# Fitting a helical minibinder to an aromatic surface

How can a binder built from stiff helices cover a surface crowded with aromatic rings? Burying those rings is generally favorable, but they make uneven ground, and the polar groups beside them still need water or a partner. This was the problem posed by a site on the metazoan Defective in cullin neddylation protein. All structures and changes in binding described here came from computation, not experiment.

Target sequence: MTRLGCDSIDKLRKRCETIDREIQDSQQFKDFYQFTFNFAKNPGQKGLDLEMAIAYWNFIFTGRFKFLDLWCEFLKSHYKRAIPKDTWNLLLEFSNTIDDTMSNYDEDGAWPVLIDEFVEYARPLITNATTPAASSNS

Starting binder, 83 residues: SAELAALERQIRQDMEDLDEALERGARRVRLLSERQLRALRRRFGVDDPRQYFVELMRAHVRAAKARLREELAEVQRRRRASQ

Structure prediction before any mutation:
Amino acid sequence: MTRLGCDSIDKLRKRCETIDREIQDSQQFKDFYQFTFNFAKNPGQKGLDLEMAIAYWNFIFTGRFKFLDLWCEFLKSHYKRAIPKDTWNLLLEFSNTIDDTMSNYDEDGAWPVLIDEFVEYARPLITNATTPAASSNS
Amino acid sequence: SAELAALERQIRQDMEDLDEALERGARRVRLLSERQLRALRRRFGVDDPRQYFVELMRAHVRAAKARLREELAEVQRRRRASQ
Repeated sequence: MTRLGCDSIDKLRKRCETIDREIQDSQQFKDFYQFTFNFAKNPGQKGLDLEMAIAYWNFIFTGRFKFLDLWCEFLKSHYKRAIPKDTWNLLLEFSNTIDDTMSNYDEDGAWPVLIDEFVEYARPLITNATTPAASSNS
Repeated sequence: SAELAALERQIRQDMEDLDEALERGARRVRLLSERQLRALRRRFGVDDPRQYFVELMRAHVRAAKARLREELAEVQRRRRASQ
């Protein structure tokens, strides 16, 4: 007695349920992330103060965004301004998309200039940390 | 006077919106994964990162509402002075 047809249908059903749950969780997280910007900014301001943005990013992205510390360091040293809403929103998309070496970053894409500048800042530092660490002493 | 009445309604709505936002934020803290919670404990030295984040949000709402209460009191004074 074979149950192979039943097993295949059950396996497909479970995969569809898993995929649906992952999409729901991702959209709920996106909604929470975008909500946080409006929650954290001062009334009457268009942007979110940099220190507040970094504080909330450290809670939302710790353990989730590989380049969190590098991103915050870049902003403290090179930007030093309030964060626009579109940069806040697109950073989540960047965090979900970018690979470990930033090799899949599309410089012709519709990214905010600040994220373009971050990638230019970060790539040499990633290269030093991953490839030449064995050849650079200490 | 109509402007002041509208401003009072907006300030009251803003305070209600902050309470609703806090409630939504507090529920959404559950979206932090176990990986994130472990990383937060190490990074910040806190035992309960979810509760710590809720307390941050609560303090933020408290400060914002205090400012809105001062604005409301001023609007109410101006309305009484106008009749």

Each design was made from, and compared with, the best so far, called the incumbent. Residues belong to the binder unless assigned to the target.

## Helix 1 and the target's phenylalanines

Design 1 combined A21G and R28S in helix 1, where A21 had rested against target F35 and F39, and R28 against target F32. Predicted affinity increased greatly, and this became the incumbent. G21 only grazed its neighbors, S28 kept its contact, and R24 gained a hydrogen bond to the backbone of target D31. Smaller side chains may have let the helix settle more comfortably, though neither substitution was tested alone.

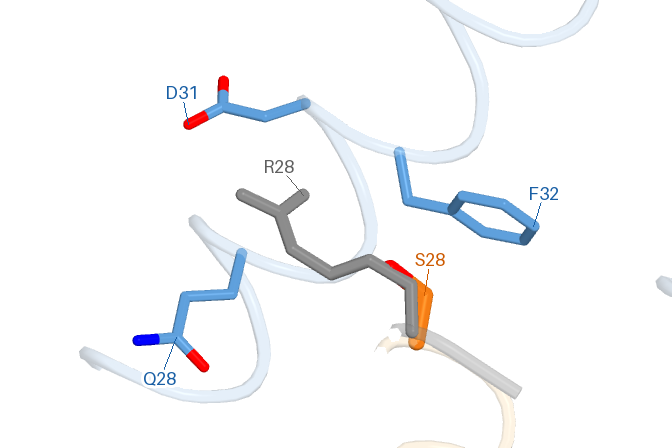
R28S near target Q28, D31 and F32, with the old side chain gray, the new one orange and target residues blue. The close-ups each come from a single predicted structure, whose polar contacts are dashed; a bond that most other predictions lack is treated as absent in the text.

Design 2 paired R24H with F53T. Besides its hydrogen bond, R24 had touched target F35, while F53 in helix 3 had met target F32, Y56 and F59. Predicted affinity was essentially unchanged, and the incumbent stayed. H24 still met target F35, but T53 lost most of the ring's contacts. New packing by L32 and M57 may have compensated.

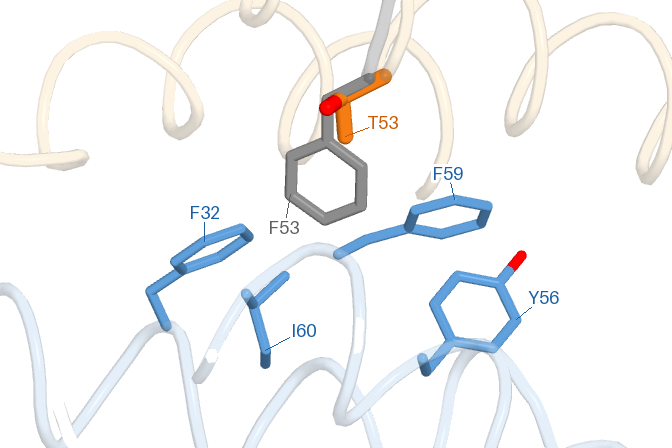
F53T among target F32, Y56, F59 and I60.

Design 3 made L22R, replacing a leucine that only brushed target F39. The calculation strongly disfavored it. Arginine brushed the same ring, so the contacts did not explain the result.

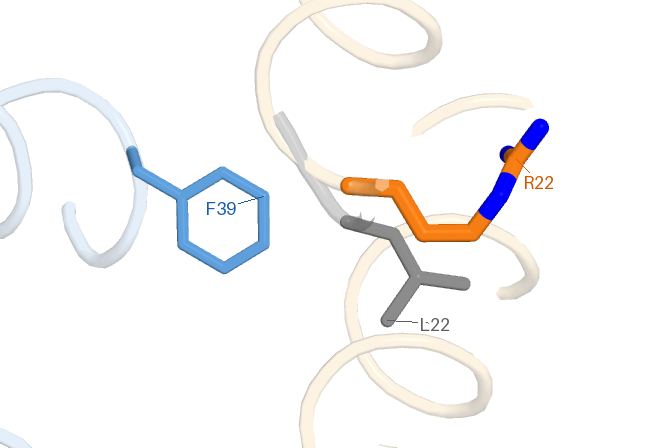
L22R beside target F39.

Design 4 joined D14Q to S28L. D14 had grazed target P43, and S28 had lain against target F32. The modelled interaction got weaker. Q14 had no lasting contact and L28 kept the serine's partner, while the hydrogen bonds from R24 to target D31 and H60 to target Y56 disappeared, suggesting a shifted fit.

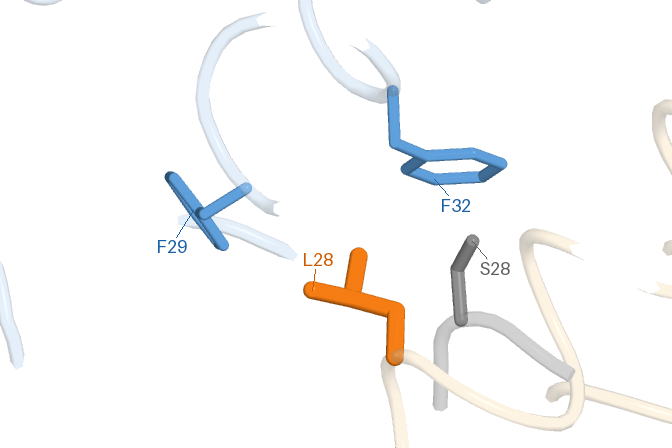
S28L near target F29 and F32.

Design 5 introduced G21V where glycine had skimmed target F35 and F39. Predicted affinity decreased sharply. Valine pressed against target F39, but R24 lost its hydrogen bond. A branched side chain probably propped the helix away from the surface, so added contact need not mean a better fit.

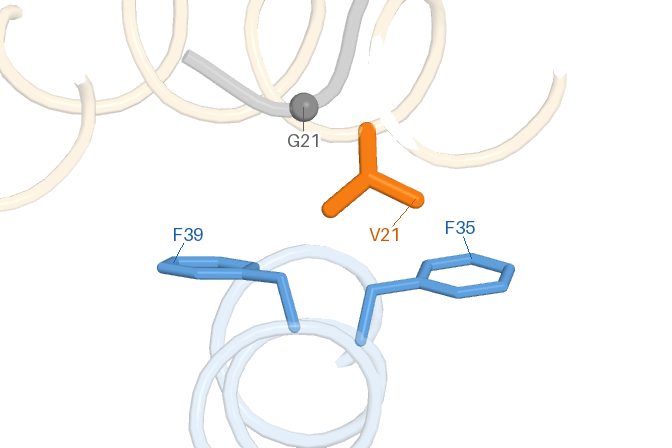
G21V facing target F35 and F39.

## The aromatic patch and its polar rim

Design 6 combined L31A with F44Y. L31 had touched target Q28 and F29, and F44 in helix 2 had touched target N58 and F59. The predicted effect was negative. A31 kept its partners and reached target F32, but Y44 made only glancing contact, and R24 and H60 lost hydrogen bonds. Alanine may have buried less surface, although the two substitutions were not separated.

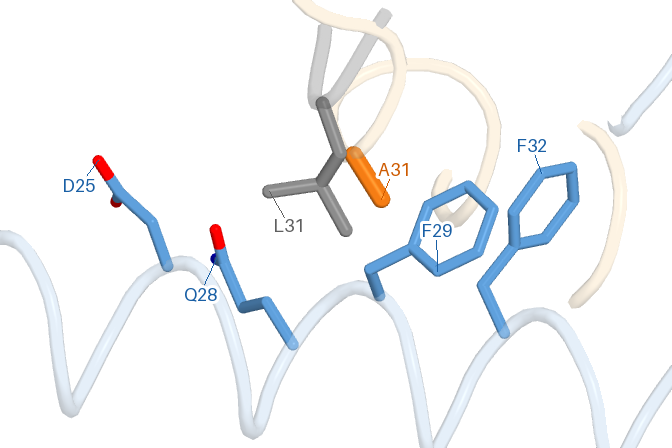
L31A near target D25, Q28, F29 and F32.

Design 7 carried G21A and R24E. G21 had skimmed target F35 and F39, while R24 had engaged target F35 and the backbone of target D31. The modelled interaction got much weaker. A21 met both rings, and E24 sat close to target D31. Repulsion between the carboxylates plausibly added to crowding at position 21.

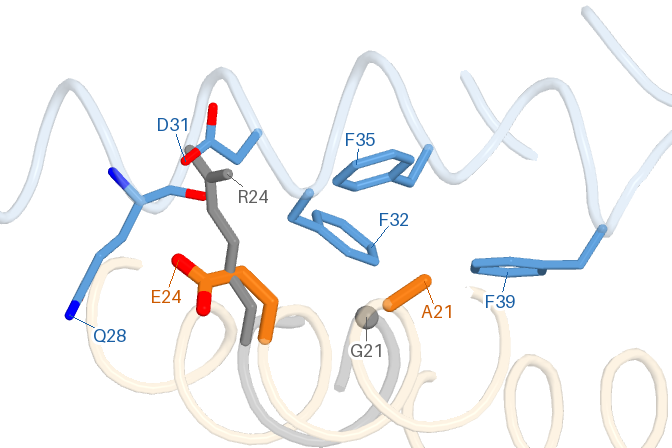
R24E and G21A near target D31, F35 and F39, with the old binder laid onto the new pose.

Design 8 combined S28Y and F53L. Both old residues had touched target F32, and F53 also target Y56 and F59. The predicted effect was strongly negative. Y28 reached target F29 and F32, L53 retained only target F59, and R24 and Q36 lost backbone hydrogen bonds. Since threonine had been tolerated at position 53 in another pairing, the combination may have mattered more than the missing ring alone.

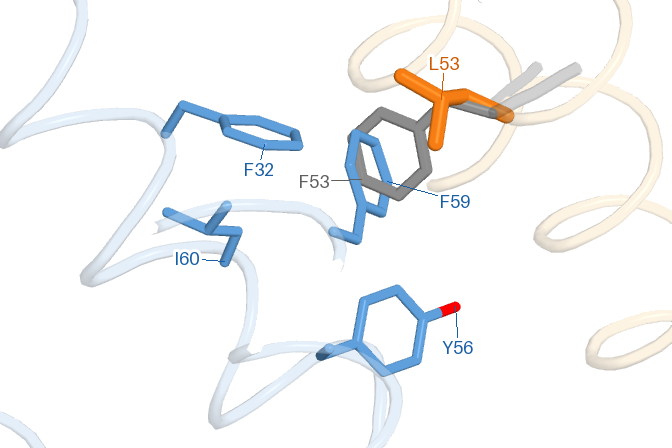
F53L among target F32, Y56, F59 and I60.

Design 9 made R24E alone, replacing the arginine that engaged target D31 and F35. Predicted affinity decreased. Glutamate scarcely reached either residue, probably because it could not donate the hydrogen bond and shared the aspartate's charge. The loss was smaller than in design 7, implying that alanine at position 21 had carried its own cost.

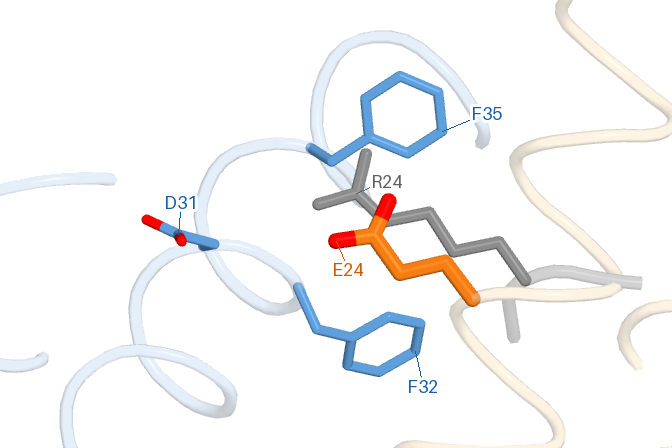
R24E near target D31, F32 and F35.

Design 10 changed two neighbors through R30D and L31G. R30 had formed a hydrogen bond with target Q28, and L31 had leaned on target Q28 and F29. This pair was heavily disfavored by the calculation. Neither new residue held a contact, and glycine may also have loosened the helix. Design 1 remained the incumbent.

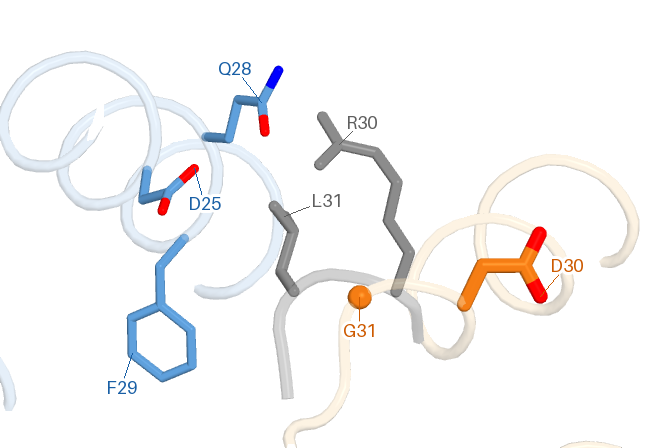
L31G and R30D near target D25, Q28 and F29.

## Along helix 1 toward the target's proline loop

Design 11 paired L18F with S28Y. L18 had only brushed target F39, and S28 had touched target F32. The modelled interaction got stronger, and both substitutions were carried forward. F18 lay against target F39 and P43, while Y28 spanned target F29 and F32. Aromatic faces suit both phenylalanine and proline rings, which may have outweighed contacts lost by L31 and Q36.

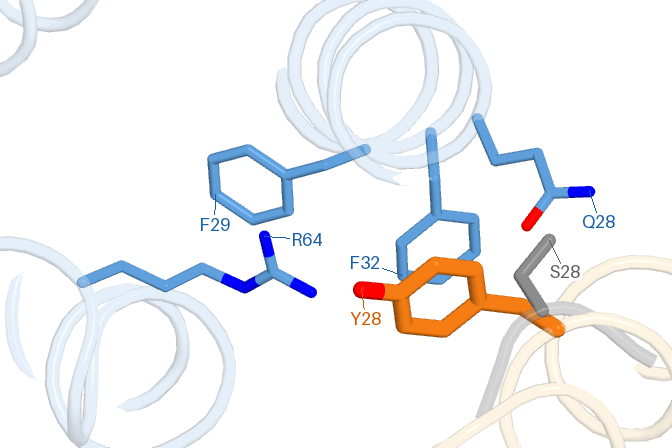
S28Y near target Q28, F29, F32 and R64.

Design 12 made F18I, replacing the ring that met target F39 and P43. Predicted affinity decreased steeply. Isoleucine merely grazed target F39, and D14 lost its contact with target P43. Like the earlier leucine, it apparently lacked the reach and flat face to span this patch, despite being hydrophobic.

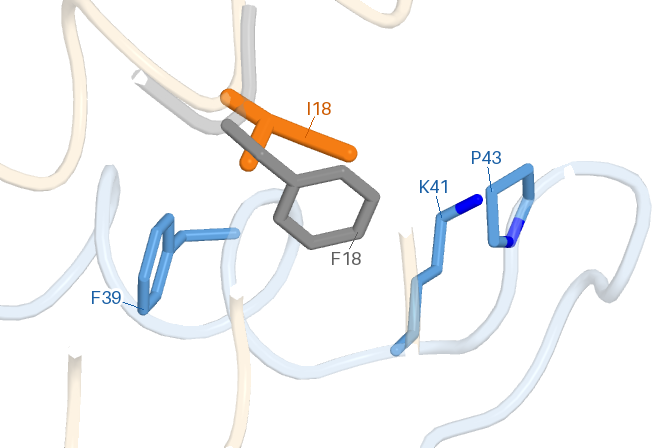
F18I near target F39, K41 and P43.

## Helices 2 and 3 and their surroundings

Design 13 introduced L56F in helix 3, where the incumbent's leucine had no persistent partner. The calculation favored it, making it the incumbent. F56 reached target A55 and Y56, probably filling space that leucine had left open.

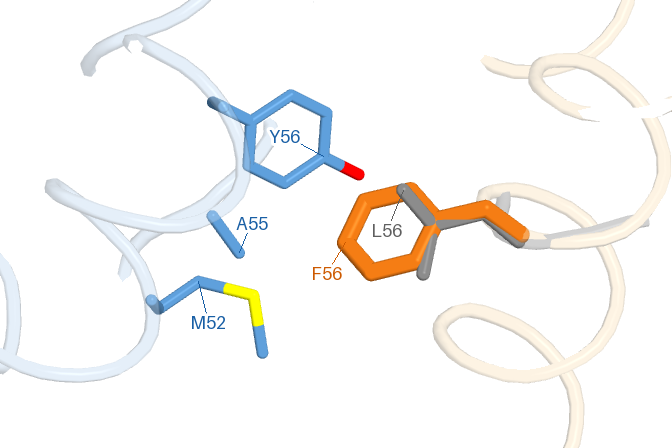
L56F near target M52, A55 and Y56.

Design 14 made A63S and S82R at helix 3 positions without stable target contacts. The predicted effect was neutral, and neither was kept. The new residues also stayed clear of the target, which likely explained the indifference.

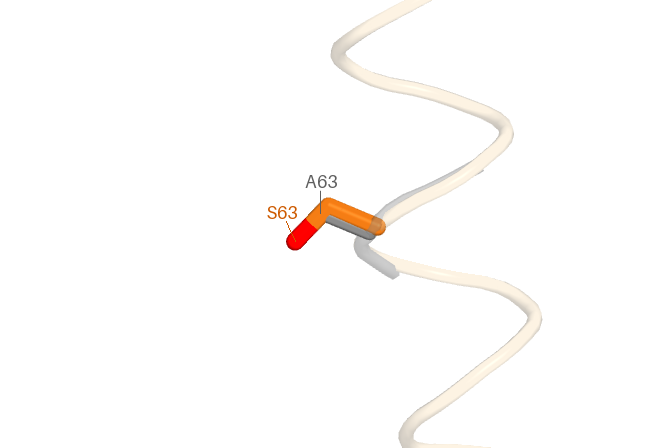
A63S, with no target residue close enough to draw.

Design 15 combined Y28S and F44Y. Y28 had touched target F29 and F32 and hydrogen-bonded to target R64, while F44 had met target N58 and F59. Predicted affinity increased, giving a new incumbent. S28 retained target F32, and Y44 target F59. L31 regained target F29, and Q36 recovered its hydrogen bond to the backbone of target I60. Both contacts had vanished each time Y28 was introduced, suggesting that its bulk displaced them, though Y44 may also have contributed to the gain.

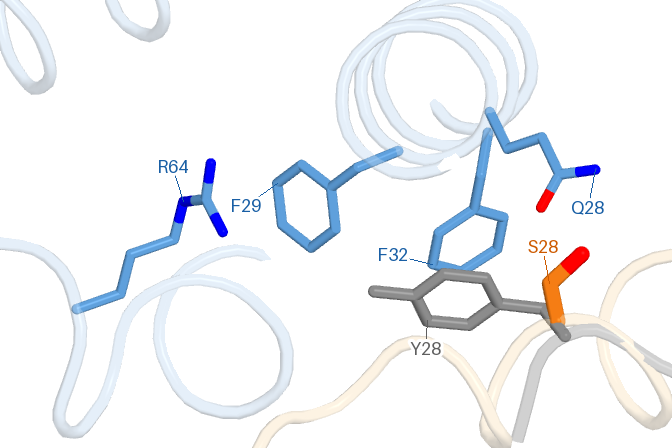
Y28S near target Q28, F29, F32 and R64.

Design 16 paired L40F with R67Q. L40 in helix 2 had rested on target F59 and T62, and R67 had grazed target N42. Predicted affinity held about level, so the incumbent stayed. F40 kept the same partners, Q67 had none, and nearby Q36 and R43 lost some packing. The larger ring seemingly offered no net advantage.

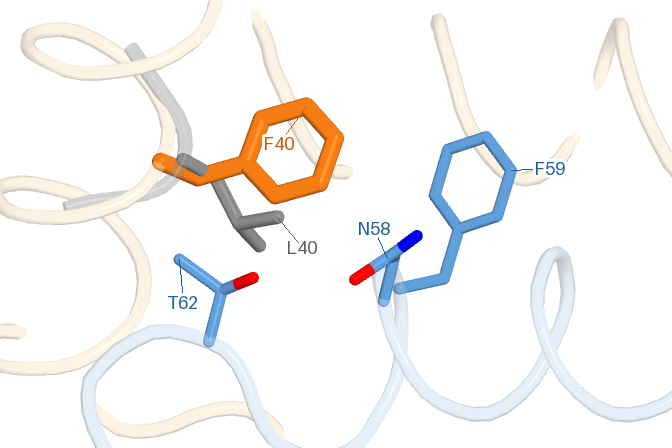
L40F near target N58, F59 and T62.

Design 17 combined G21V and R43T. G21 had skimmed target F35 and F39, while R43 had lain along target N58 and T62 and formed a salt bridge with target D69. The modelled interaction got far weaker. V21 met target F39, and the short, neutral T43 lost the salt bridge. Because G21V alone had already been very costly, the value of that bridge remained uncertain.

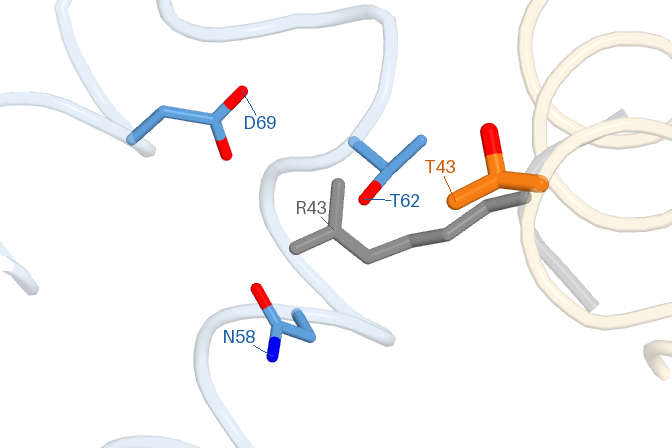
R43T near target N58, T62 and D69.

## The whole interface

Design 15 was the best overall. Together, its substitutions L18F, A21G, R28S, F44Y and L56F were expected to enhance affinity greatly over the start, and its interface was predicted with confidence.

Final binder: SAELAALERQIRQDMEDFDEGLERGARSVRLLSERQLRALRRRYGVDDPRQYFVEFMRAHVRAAKARLREELAEVQRRRRASQ

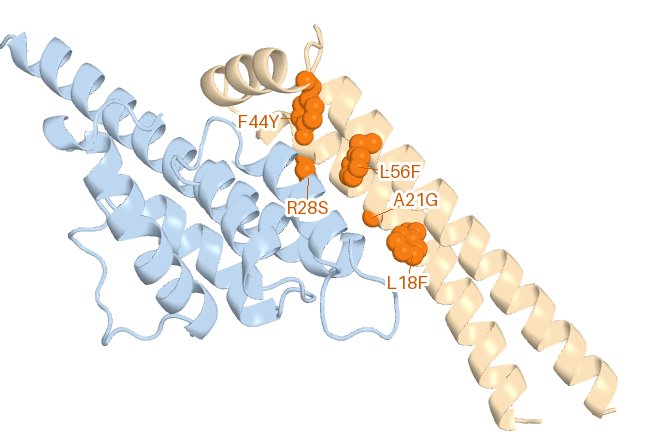
The final complex, with the target pale blue, the binder pale orange and side chains that differ from the start as orange spheres.

The predictions favored aromatic rings where there was room to reach the target: F18 against target F39 and P43, and F56 against target A55, Y56 and F59. They favored glycine at position 21, where helix 1 passed over target F35 and F39. Serine at 28 and leucine at 31 suited the region around target F32, although that evidence came from paired substitutions.

In the final model, L40, Y44, Y52 and F53 surrounded target F59, while M57, H60 and V61 covered target F39. Polar links ran from Q36 to the backbone of target I60, from R43 to target D69, and from H60 to target Y56. None of these binder positions was tested alone.

The calculations argued against added bulk at 21, isoleucine at 18, arginine at 22, a negative charge at 24 near target D31, and stripping the contacts of 30 and 31 together. Overall, they preferred a binder that stayed small over the target's protruding rings and extended large, flat side chains into the spaces beside them.